Redesigning a nanobody against a TIGR03067 domain protein

The target is a TIGR03067 domain-containing protein from Verrucomicrobiota.

Target sequence: MSASPNGTGPIDGIWELVRAELDGEVAPELLALKTEMELSAGAYVVRFDGVVESRGTFTQDGGPEENTLILRGTEGPNAGQVIPCIYQYVGDRLRVCYGLDGVAPTGFVTPAGADQYLASYRRMTLQE

Starting nanobody, numbered sequentially along the chain: EVQLVESGGGLVQAGGSLRLSCVASGINYDLDGMAWYRQPPGNERDWVATIVSDRTAYADSVKGRFTVSRDNAKNTLYLQMNSLEPEDTATYYCWDFYRRIWGQGTLVTVSS

Predicted starting complex, target first:
Amino acid sequence: MSASPNGTGPIDGIWELVRAELDGEVAPELLALKTEMELSAGAYVVRFDGVVESRGTFTQDGGPEENTLILRGTEGPNAGQVIPCIYQYVGDRLRVCYGLDGVAPTGFVTPAGADQYLASYRRMTLQE
Amino acid sequence: EVQLVESGGGLVQAGGSLRLSCVASGINYDLDGMAWYRQPPGNERDWVATIVSDRTAYADSVKGRFTVSRDNAKNTLYLQMNSLEPEDTATYYCWDFYRRIWGQGTLVTVSS
Repeated sequence: MSASPNGTGPIDGIWELVRAELDGEVAPELLALKTEMELSAGAYVVRFDGVVESRGTFTQDGGPEENTLILRGTEGPNAGQVIPCIYQYVGDRLRVCYGLDGVAPTGFVTPAGADQYLASYRRMTLQE
Repeated sequence: EVQLVESGGGLVQAGGSLRLSCVASGINYDLDGMAWYRQPPGNERDWVATIVSDRTAYADSVKGRFTVSRDNAKNTLYLQMNSLEPEDTATYYCWDFYRRIWGQGTLVTVSS
């Protein structure tokens, strides 16, 4: 199995959360916490207002489309969790739909009661 | 099982104060990520305030008037509401952000 030290490359970066939906409802508290996700070389870090909240690893679970991610939490509230996700990356925008109950989402929607989280991010620049 | 029970709601005149409590029950419960939401009569549920680890955040409509806090020794989340306005009339719910569990709600009515 080929393991790139830089992961998948295109989604590596620091991503600022700009919209969040959970179980069919907008979840504005995550924006108010100034949530950031850093993806780098198969590792992820989630920060609230610059302070690390959780860490883990990510892998792409091979398939013909390669639009899936598996997050494995190692530190913080998600430690020990395995979160299957689908994602879409276009330009400086990234959408990730997380299957919080361990079941991969089939679309970028969060039906009520499905325990799915849809996060929309914008790539950050290092100006601040 | 884990349950969240709010209390402290009631009728208060504009300009007044109330303190809401949300007591968590269950074994080894902690309150690492908690929020308050409110649902005005006939409207959708709105986010009010969040406390996660050592961070707090507030909706613009309540900043400076409401304060969220917690006492983990008592498994209790608090919402101190000052300078209440009639627009604060709603059923208030506590929400466990990580477990995704709602409380049953407590009604706050602010009269002019």

All structures and outcomes here are computed predictions, and no binding has been measured.

Trial 1. How does the starting nanobody respond to Ser53Thr, Arg55Lys and Arg100Lys?

Result: The variant scores far below the start, with no reliable binding pose. Originally, Arg55 forms a salt bridge with target Asp49, and Arg100 with target Asp115. Lysine keeps the charge but lacks arginine's broad hydrogen-bonding tip, which may matter at either site.

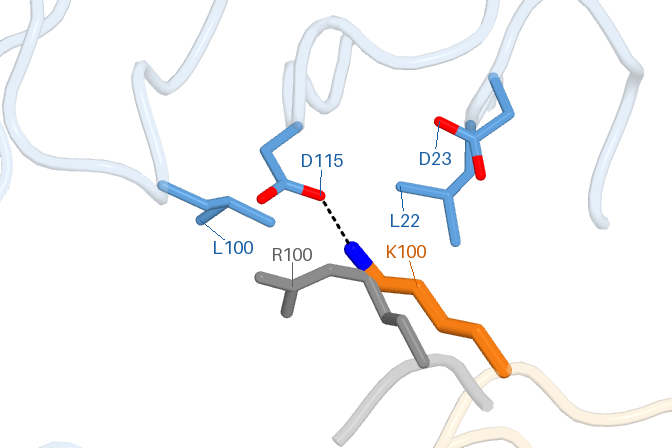
Arg100Lys near target Leu22, Leu100 and Asp115, with the old side chain gray, the new one orange and target residues blue. Throughout, dashed lines are the polar contacts of just the one model drawn; the text counts only contacts that most of the models share.

Trial 2. What about Val52Ile, Ala57Tyr and Arg100His?

Result: The calculation strongly disfavors them and cannot place the nanobody with confidence. Val52 originally lies against target Phe48 and Ala57 against target Ala32, so larger replacements might crowd both. Histidine, usually neutral, is also an unlikely salt-bridge partner.

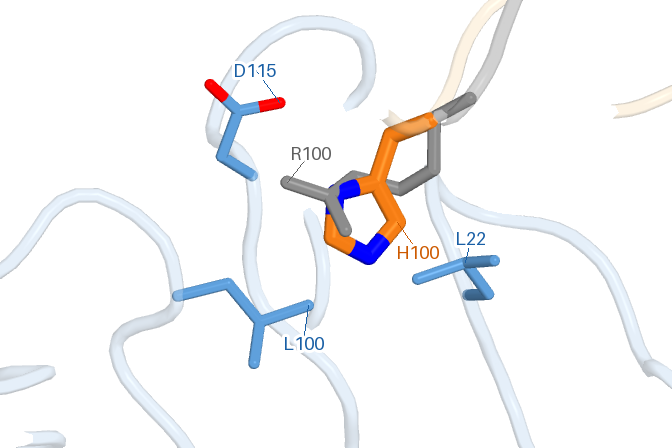
Arg100His near target Leu22, Leu100 and Asp115.

Trial 3. How do Ser53Asn, Trp95Phe and Arg100Tyr fare?

Result: They rank far worse, and the pose is again uncertain. Ser53 and Trp95 only graze the target in the starting model, while Arg100 has a charge pairing that tyrosine cannot supply. Their separate effects are unresolved.

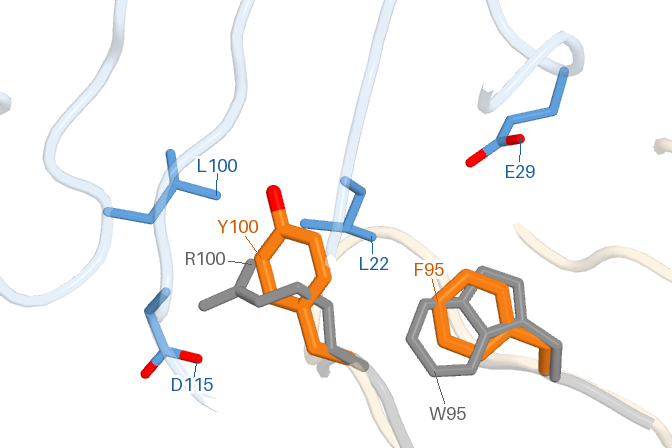
Arg100Tyr and Trp95Phe near target Leu22, Glu29, Leu100 and Asp115.

Trial 4. What does Arg55Lys do alone?

Result: It is predicted to be very harmful, leaving no dependable pose. Arginine at this CDR2 position packs against target Asp49 and Val51, and positive charge alone apparently cannot stand in for it.

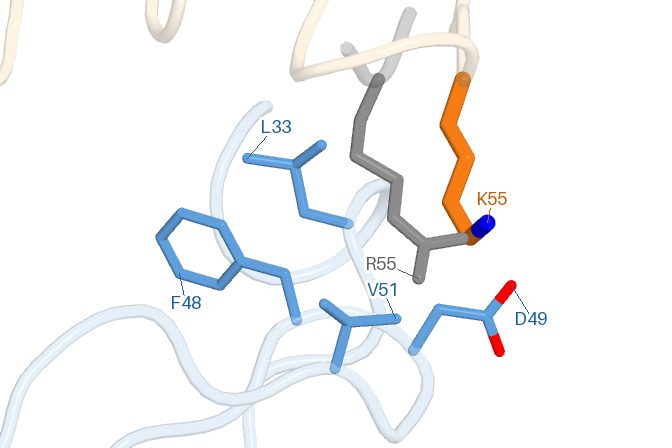
Arg55Lys near target Leu33, Phe48, Asp49 and Val51.

Trial 5. And Arg55Lys with Phe97Tyr and Tyr98Gln?

Result: This too scores far below the start, without a trustworthy pose. In the original CDR3, Phe97 touches target Leu30, while Tyr98 hydrogen-bonds to target Glu53 and rests on Pro77. Since Arg55Lys alone is so costly, we learn little about these two.

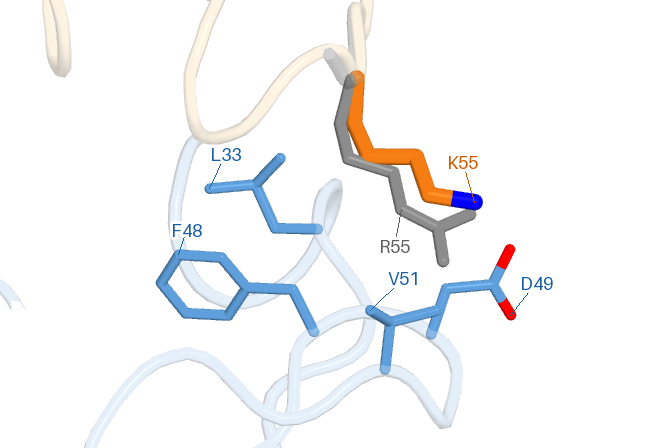
Arg55Lys, overlaid on the earlier design's pose, near target Leu33, Phe48, Asp49 and Val51.

Trial 6. What happens with Arg55Ile?

Result: It ranks better and becomes the current lead. The salt bridge to target Asp49 disappears, and isoleucine packs against target Phe48 instead. A compact hydrocarbon side chain seems to suit this aromatic neighbor well enough to outweigh the lost charge.

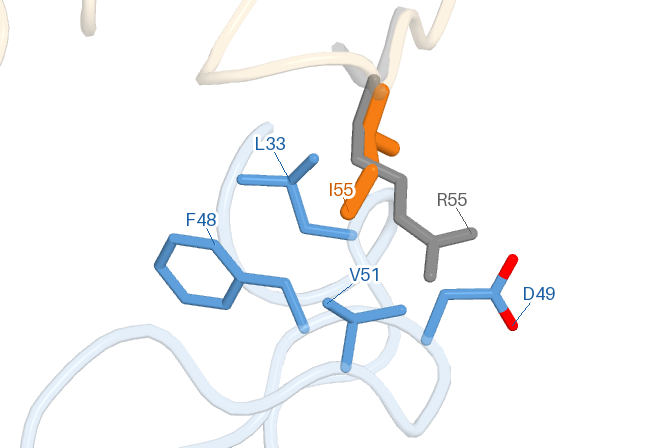
Arg55Ile near target Leu33, Phe48, Asp49 and Val51.

Trial 7. How does the current lead take Asp30Asn, Asp32Thr and Val52Ala?

Result: The calculation strongly favors the trio, and all three carry forward. Asn30 makes no lasting contact, Thr32 brushes target Pro77, and Ala52 keeps valine's contacts with target Leu33 and Phe48. Elsewhere, Trp95 gains a hydrogen bond to target Glu29, and Phe97 reaches target Leu33. Removing two negative charges near an acidic surface may help, as may a smaller residue 52, but neither is tested separately.

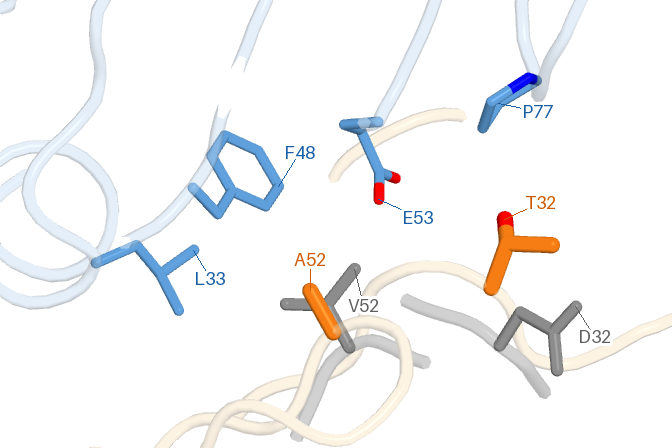
Val52Ala and Asp32Thr near target Leu33, Phe48, Glu53 and Pro77.

Trial 8. What is the effect of Trp95Asn?

Result: It scores far below the current lead. Tryptophan packs on target Leu22 and hydrogen-bonds to Glu29, while asparagine does neither. Binder residues Tyr37, Thr50 and Ala52 lose packing too, suggesting that the large ring helps seat its neighbors.

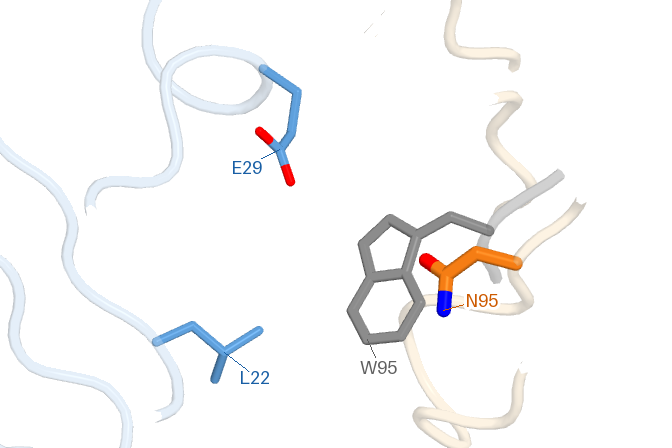
Trp95Asn near target Leu22 and Glu29.

Trial 9. What follows from Ile55Tyr, Trp95Val and Phe97His?

Result: Together they are predicted to be very harmful. Tyr55 misses target Val51, which isoleucine reaches in the current lead. Val95 has no stable contact, and His97 gives up phenylalanine's hydrophobic partners, target Leu30, Leu33 and Phe48. The nanobody shifts, and Tyr98 loses its hydrogen bond to target Glu53.

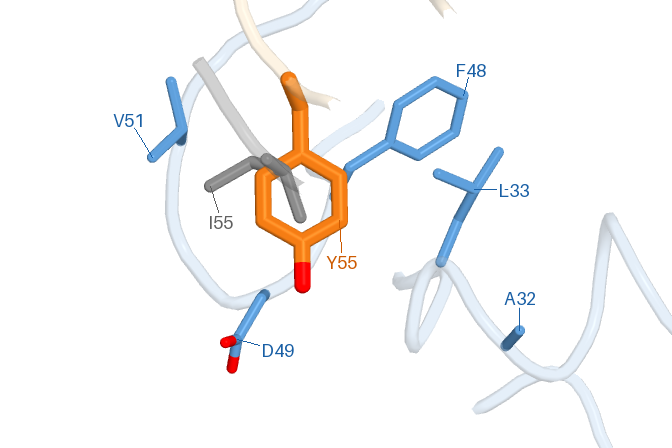
Ile55Tyr near target Ala32, Leu33, Phe48, Asp49 and Val51.

Trial 10. Where do Thr50Ala, Ile55Val and Arg99Lys land?

Result: The variant scores above the current lead and replaces it. Ala50 keeps target Leu33 but lets go of Glu29, and Val55 retains all of isoleucine's partners. Residue 99 has no steady contact either way. Target Leu33 now meets binder Ala57 in place of Ala52. Smaller side chains may let CDR2 settle more comfortably, though the contacts give no clear explanation.

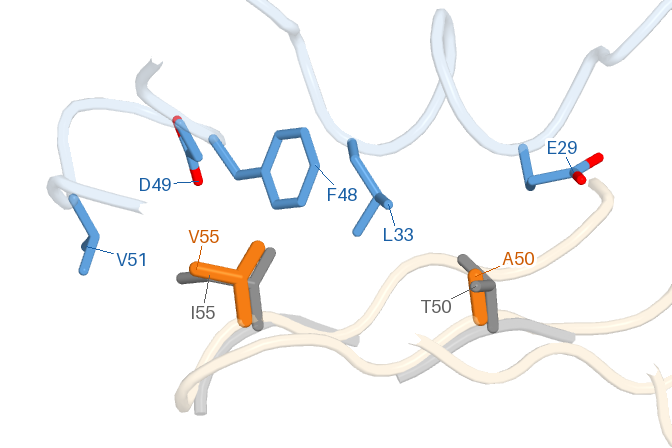
Ile55Val and Thr50Ala near target Glu29, Leu33, Phe48, Asp49 and Val51.

Trial 11. What comes of Ala50Gly, Ala52Ser and Val55Leu?

Result: They rank worse. Without alanine's methyl group, Gly50 loses target Leu33, and Leu55 keeps only target Phe48 and Val51. Ser52 gains a hydrogen bond to target Glu53, but binder Ser53 loses its own. The thinner packing probably explains the drop.

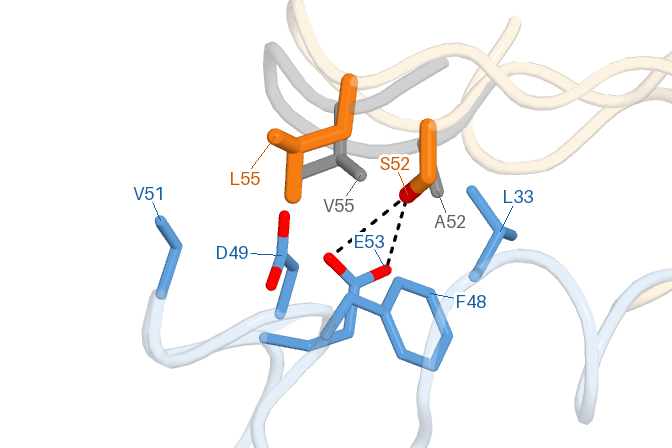
Val55Leu and Ala52Ser near target Leu33, Phe48, Asp49, Val51 and Glu53.

Trial 12. How do Thr32Leu, Val55Tyr and Arg100Tyr compare?

Result: They score far below the current lead. Leu32 still touches target Pro77, but Tyr55 retains only target Val51. Tyr100 packs on target Ile83 and Leu100, giving up Leu22 and the Asp115 salt bridge. Binder Ala50 and Ala57 both leave target Leu33, perhaps displaced by the ring at 55.

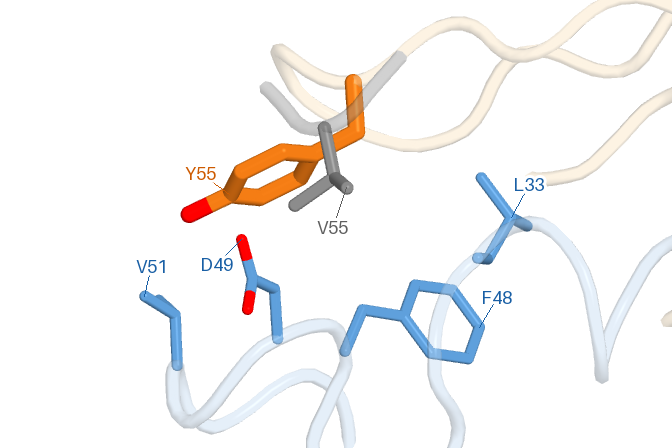
Val55Tyr near target Leu33, Phe48, Asp49 and Val51.

Trial 13. What do Ser53Leu, Ala57Ser and Phe97His bring?

Result: The calculation strongly disfavors this set. Leu53 cannot make serine's hydrogen bond to target Glu53. Ser57 bonds to the backbone of target Ala32 but loses Leu33. The more polar His97 only skims the hydrophobic patch that phenylalanine covers, and the pose moves.

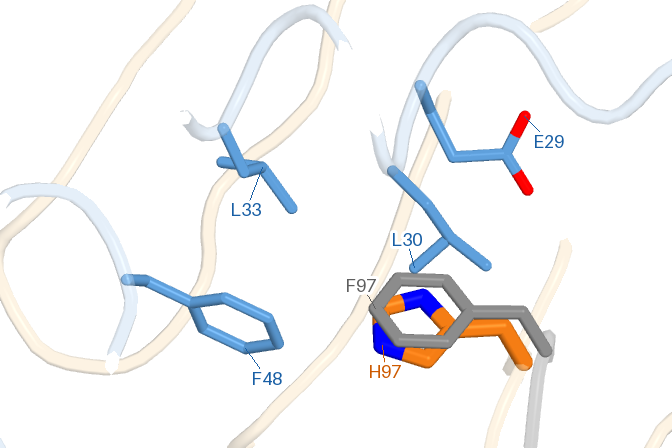
Phe97His near target Glu29, Leu30, Leu33 and Phe48.

Trial 14. What about Ala50Thr, Val55Asp and Thr56Gln?

Result: They rank far worse, and no convincing pose emerges. Ala50 and Thr56 border target Leu33 in the current lead. Aspartate at 55 is a plausible culprit, since it would put negative charge among hydrophobic residues and beside target Asp49.

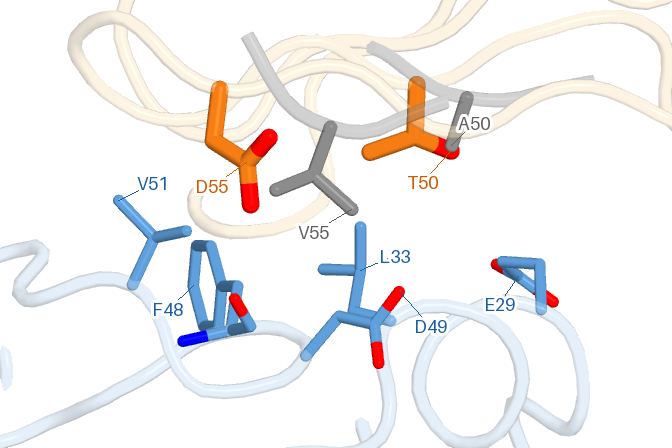
Val55Asp and Ala50Thr near target Glu29, Leu33, Phe48, Asp49 and Val51.

Trial 15. How does the design respond to Thr32Leu, Ala50Thr and Val55Arg?

Result: It scores below the current lead. Leu32 keeps target Pro77 and Thr50 regains target Glu29, but Arg55 touches only target Val51, without its original salt bridge. Binder Ala57 also loses target Leu33. Restoring a residue need not restore its contacts once the neighbors have changed.

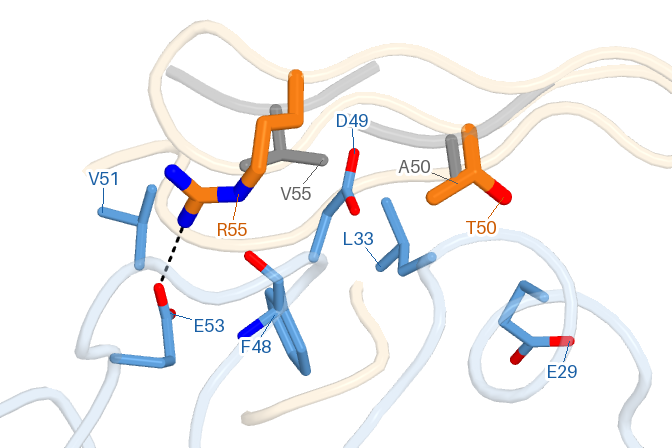
Val55Arg and Ala50Thr near target Glu29, Leu33, Phe48, Asp49, Val51 and Glu53.

Trial 16. What does Ala57Phe do?

Result: This single mutation is predicted to be very harmful. The ring keeps target Ala32 and Leu33 and adds Asp49. However, binder Ala50 and Val55 lose target Leu33, and Val55 also loses Phe48. The bulk appears to wedge its neighbors away.

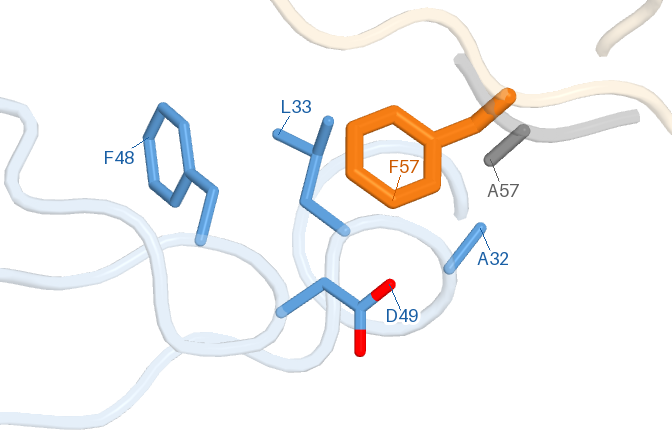
Ala57Phe near target Ala32, Leu33, Phe48 and Asp49.

Trial 17. How do Ala57Ser, Phe97Gly and Tyr98Asn fare?

Result: They rank far worse. Ser57 again trades target Leu33 for a backbone hydrogen bond to Ala32. Gly97 has no side chain to cover the hydrophobic patch, and Asn98 keeps target Pro77 but loses Glu53. Removing both aromatic rings likely accounts for much of the fall.

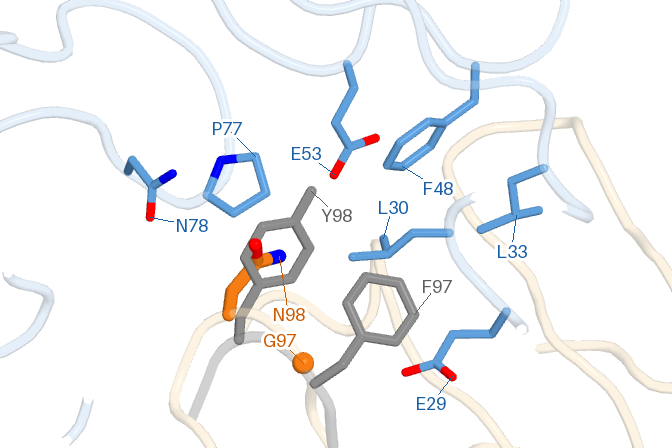
Tyr98Asn and Phe97Gly near target Glu29, Leu30, Leu33, Phe48, Glu53 and Pro77.

Trial 18. What does Arg100Tyr do alone?

Result: The calculation disfavors it. Tyrosine preserves the packing against target Leu22 and Leu100 but cannot form the salt bridge with Asp115, suggesting that arginine's charge contributes beyond its shape.

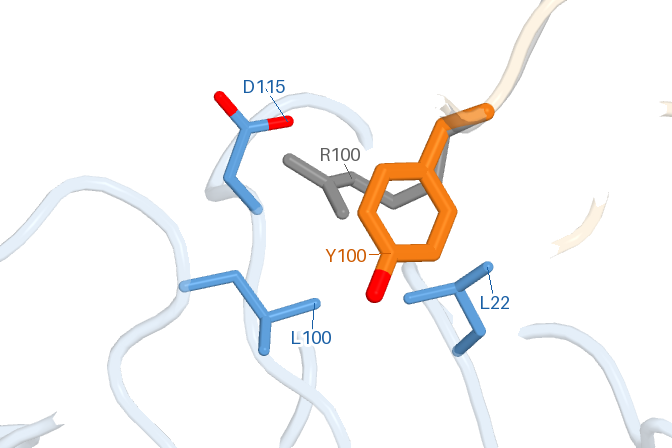
Arg100Tyr near target Leu22, Leu100 and Asp115.

The best design comes from trial 10 and carries Asp30Asn, Asp32Thr, Thr50Ala, Val52Ala, Arg55Val and Arg99Lys. It ranks far better than the start, with a confidently predicted interface.

Final sequence: EVQLVESGGGLVQAGGSLRLSCVASGINYNLTGMAWYRQPPGNERDWVAAIASDVTAYADSVKGRFTVSRDNAKNTLYLQMNSLEPEDTATYYCWDFYKRIWGQGTLVTVSS

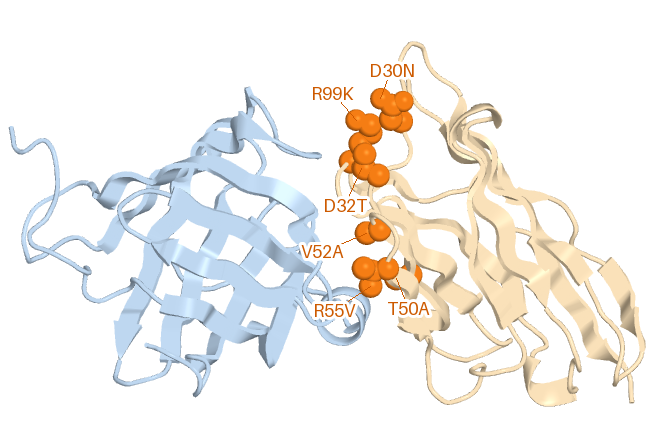
The final complex, with the target pale blue, the binder pale orange and side chains that differ from the start as orange spheres.

Against this target, the predictions favor covering the hydrophobic patch around Leu30, Leu33, Phe48 and Val51 with binder Phe97 and a compact CDR2: alanines at 50, 52 and 57, and valine or isoleucine at 55. Framework Trp47 adds packing against target Pro28, Glu29 and Ala32, and binder Thr32 rests on target Pro77.

The target's acidic residues call for matched partners. Its Glu29 takes hydrogen bonds from binder Tyr37 and Trp95, and its Glu53 from binder Ser53 and Tyr98. Its Asp115 pairs with binder Arg100, while Asp49 needs no salt bridge.

The clearest things to avoid are a bulky ring at binder position 57, lysine at 55, a small polar replacement for Trp95 and tyrosine in place of Arg100. Tyrosine or aspartate at 55 and the loss of the rings at 97 and 98 also look unfavorable, though these appear only alongside other mutations.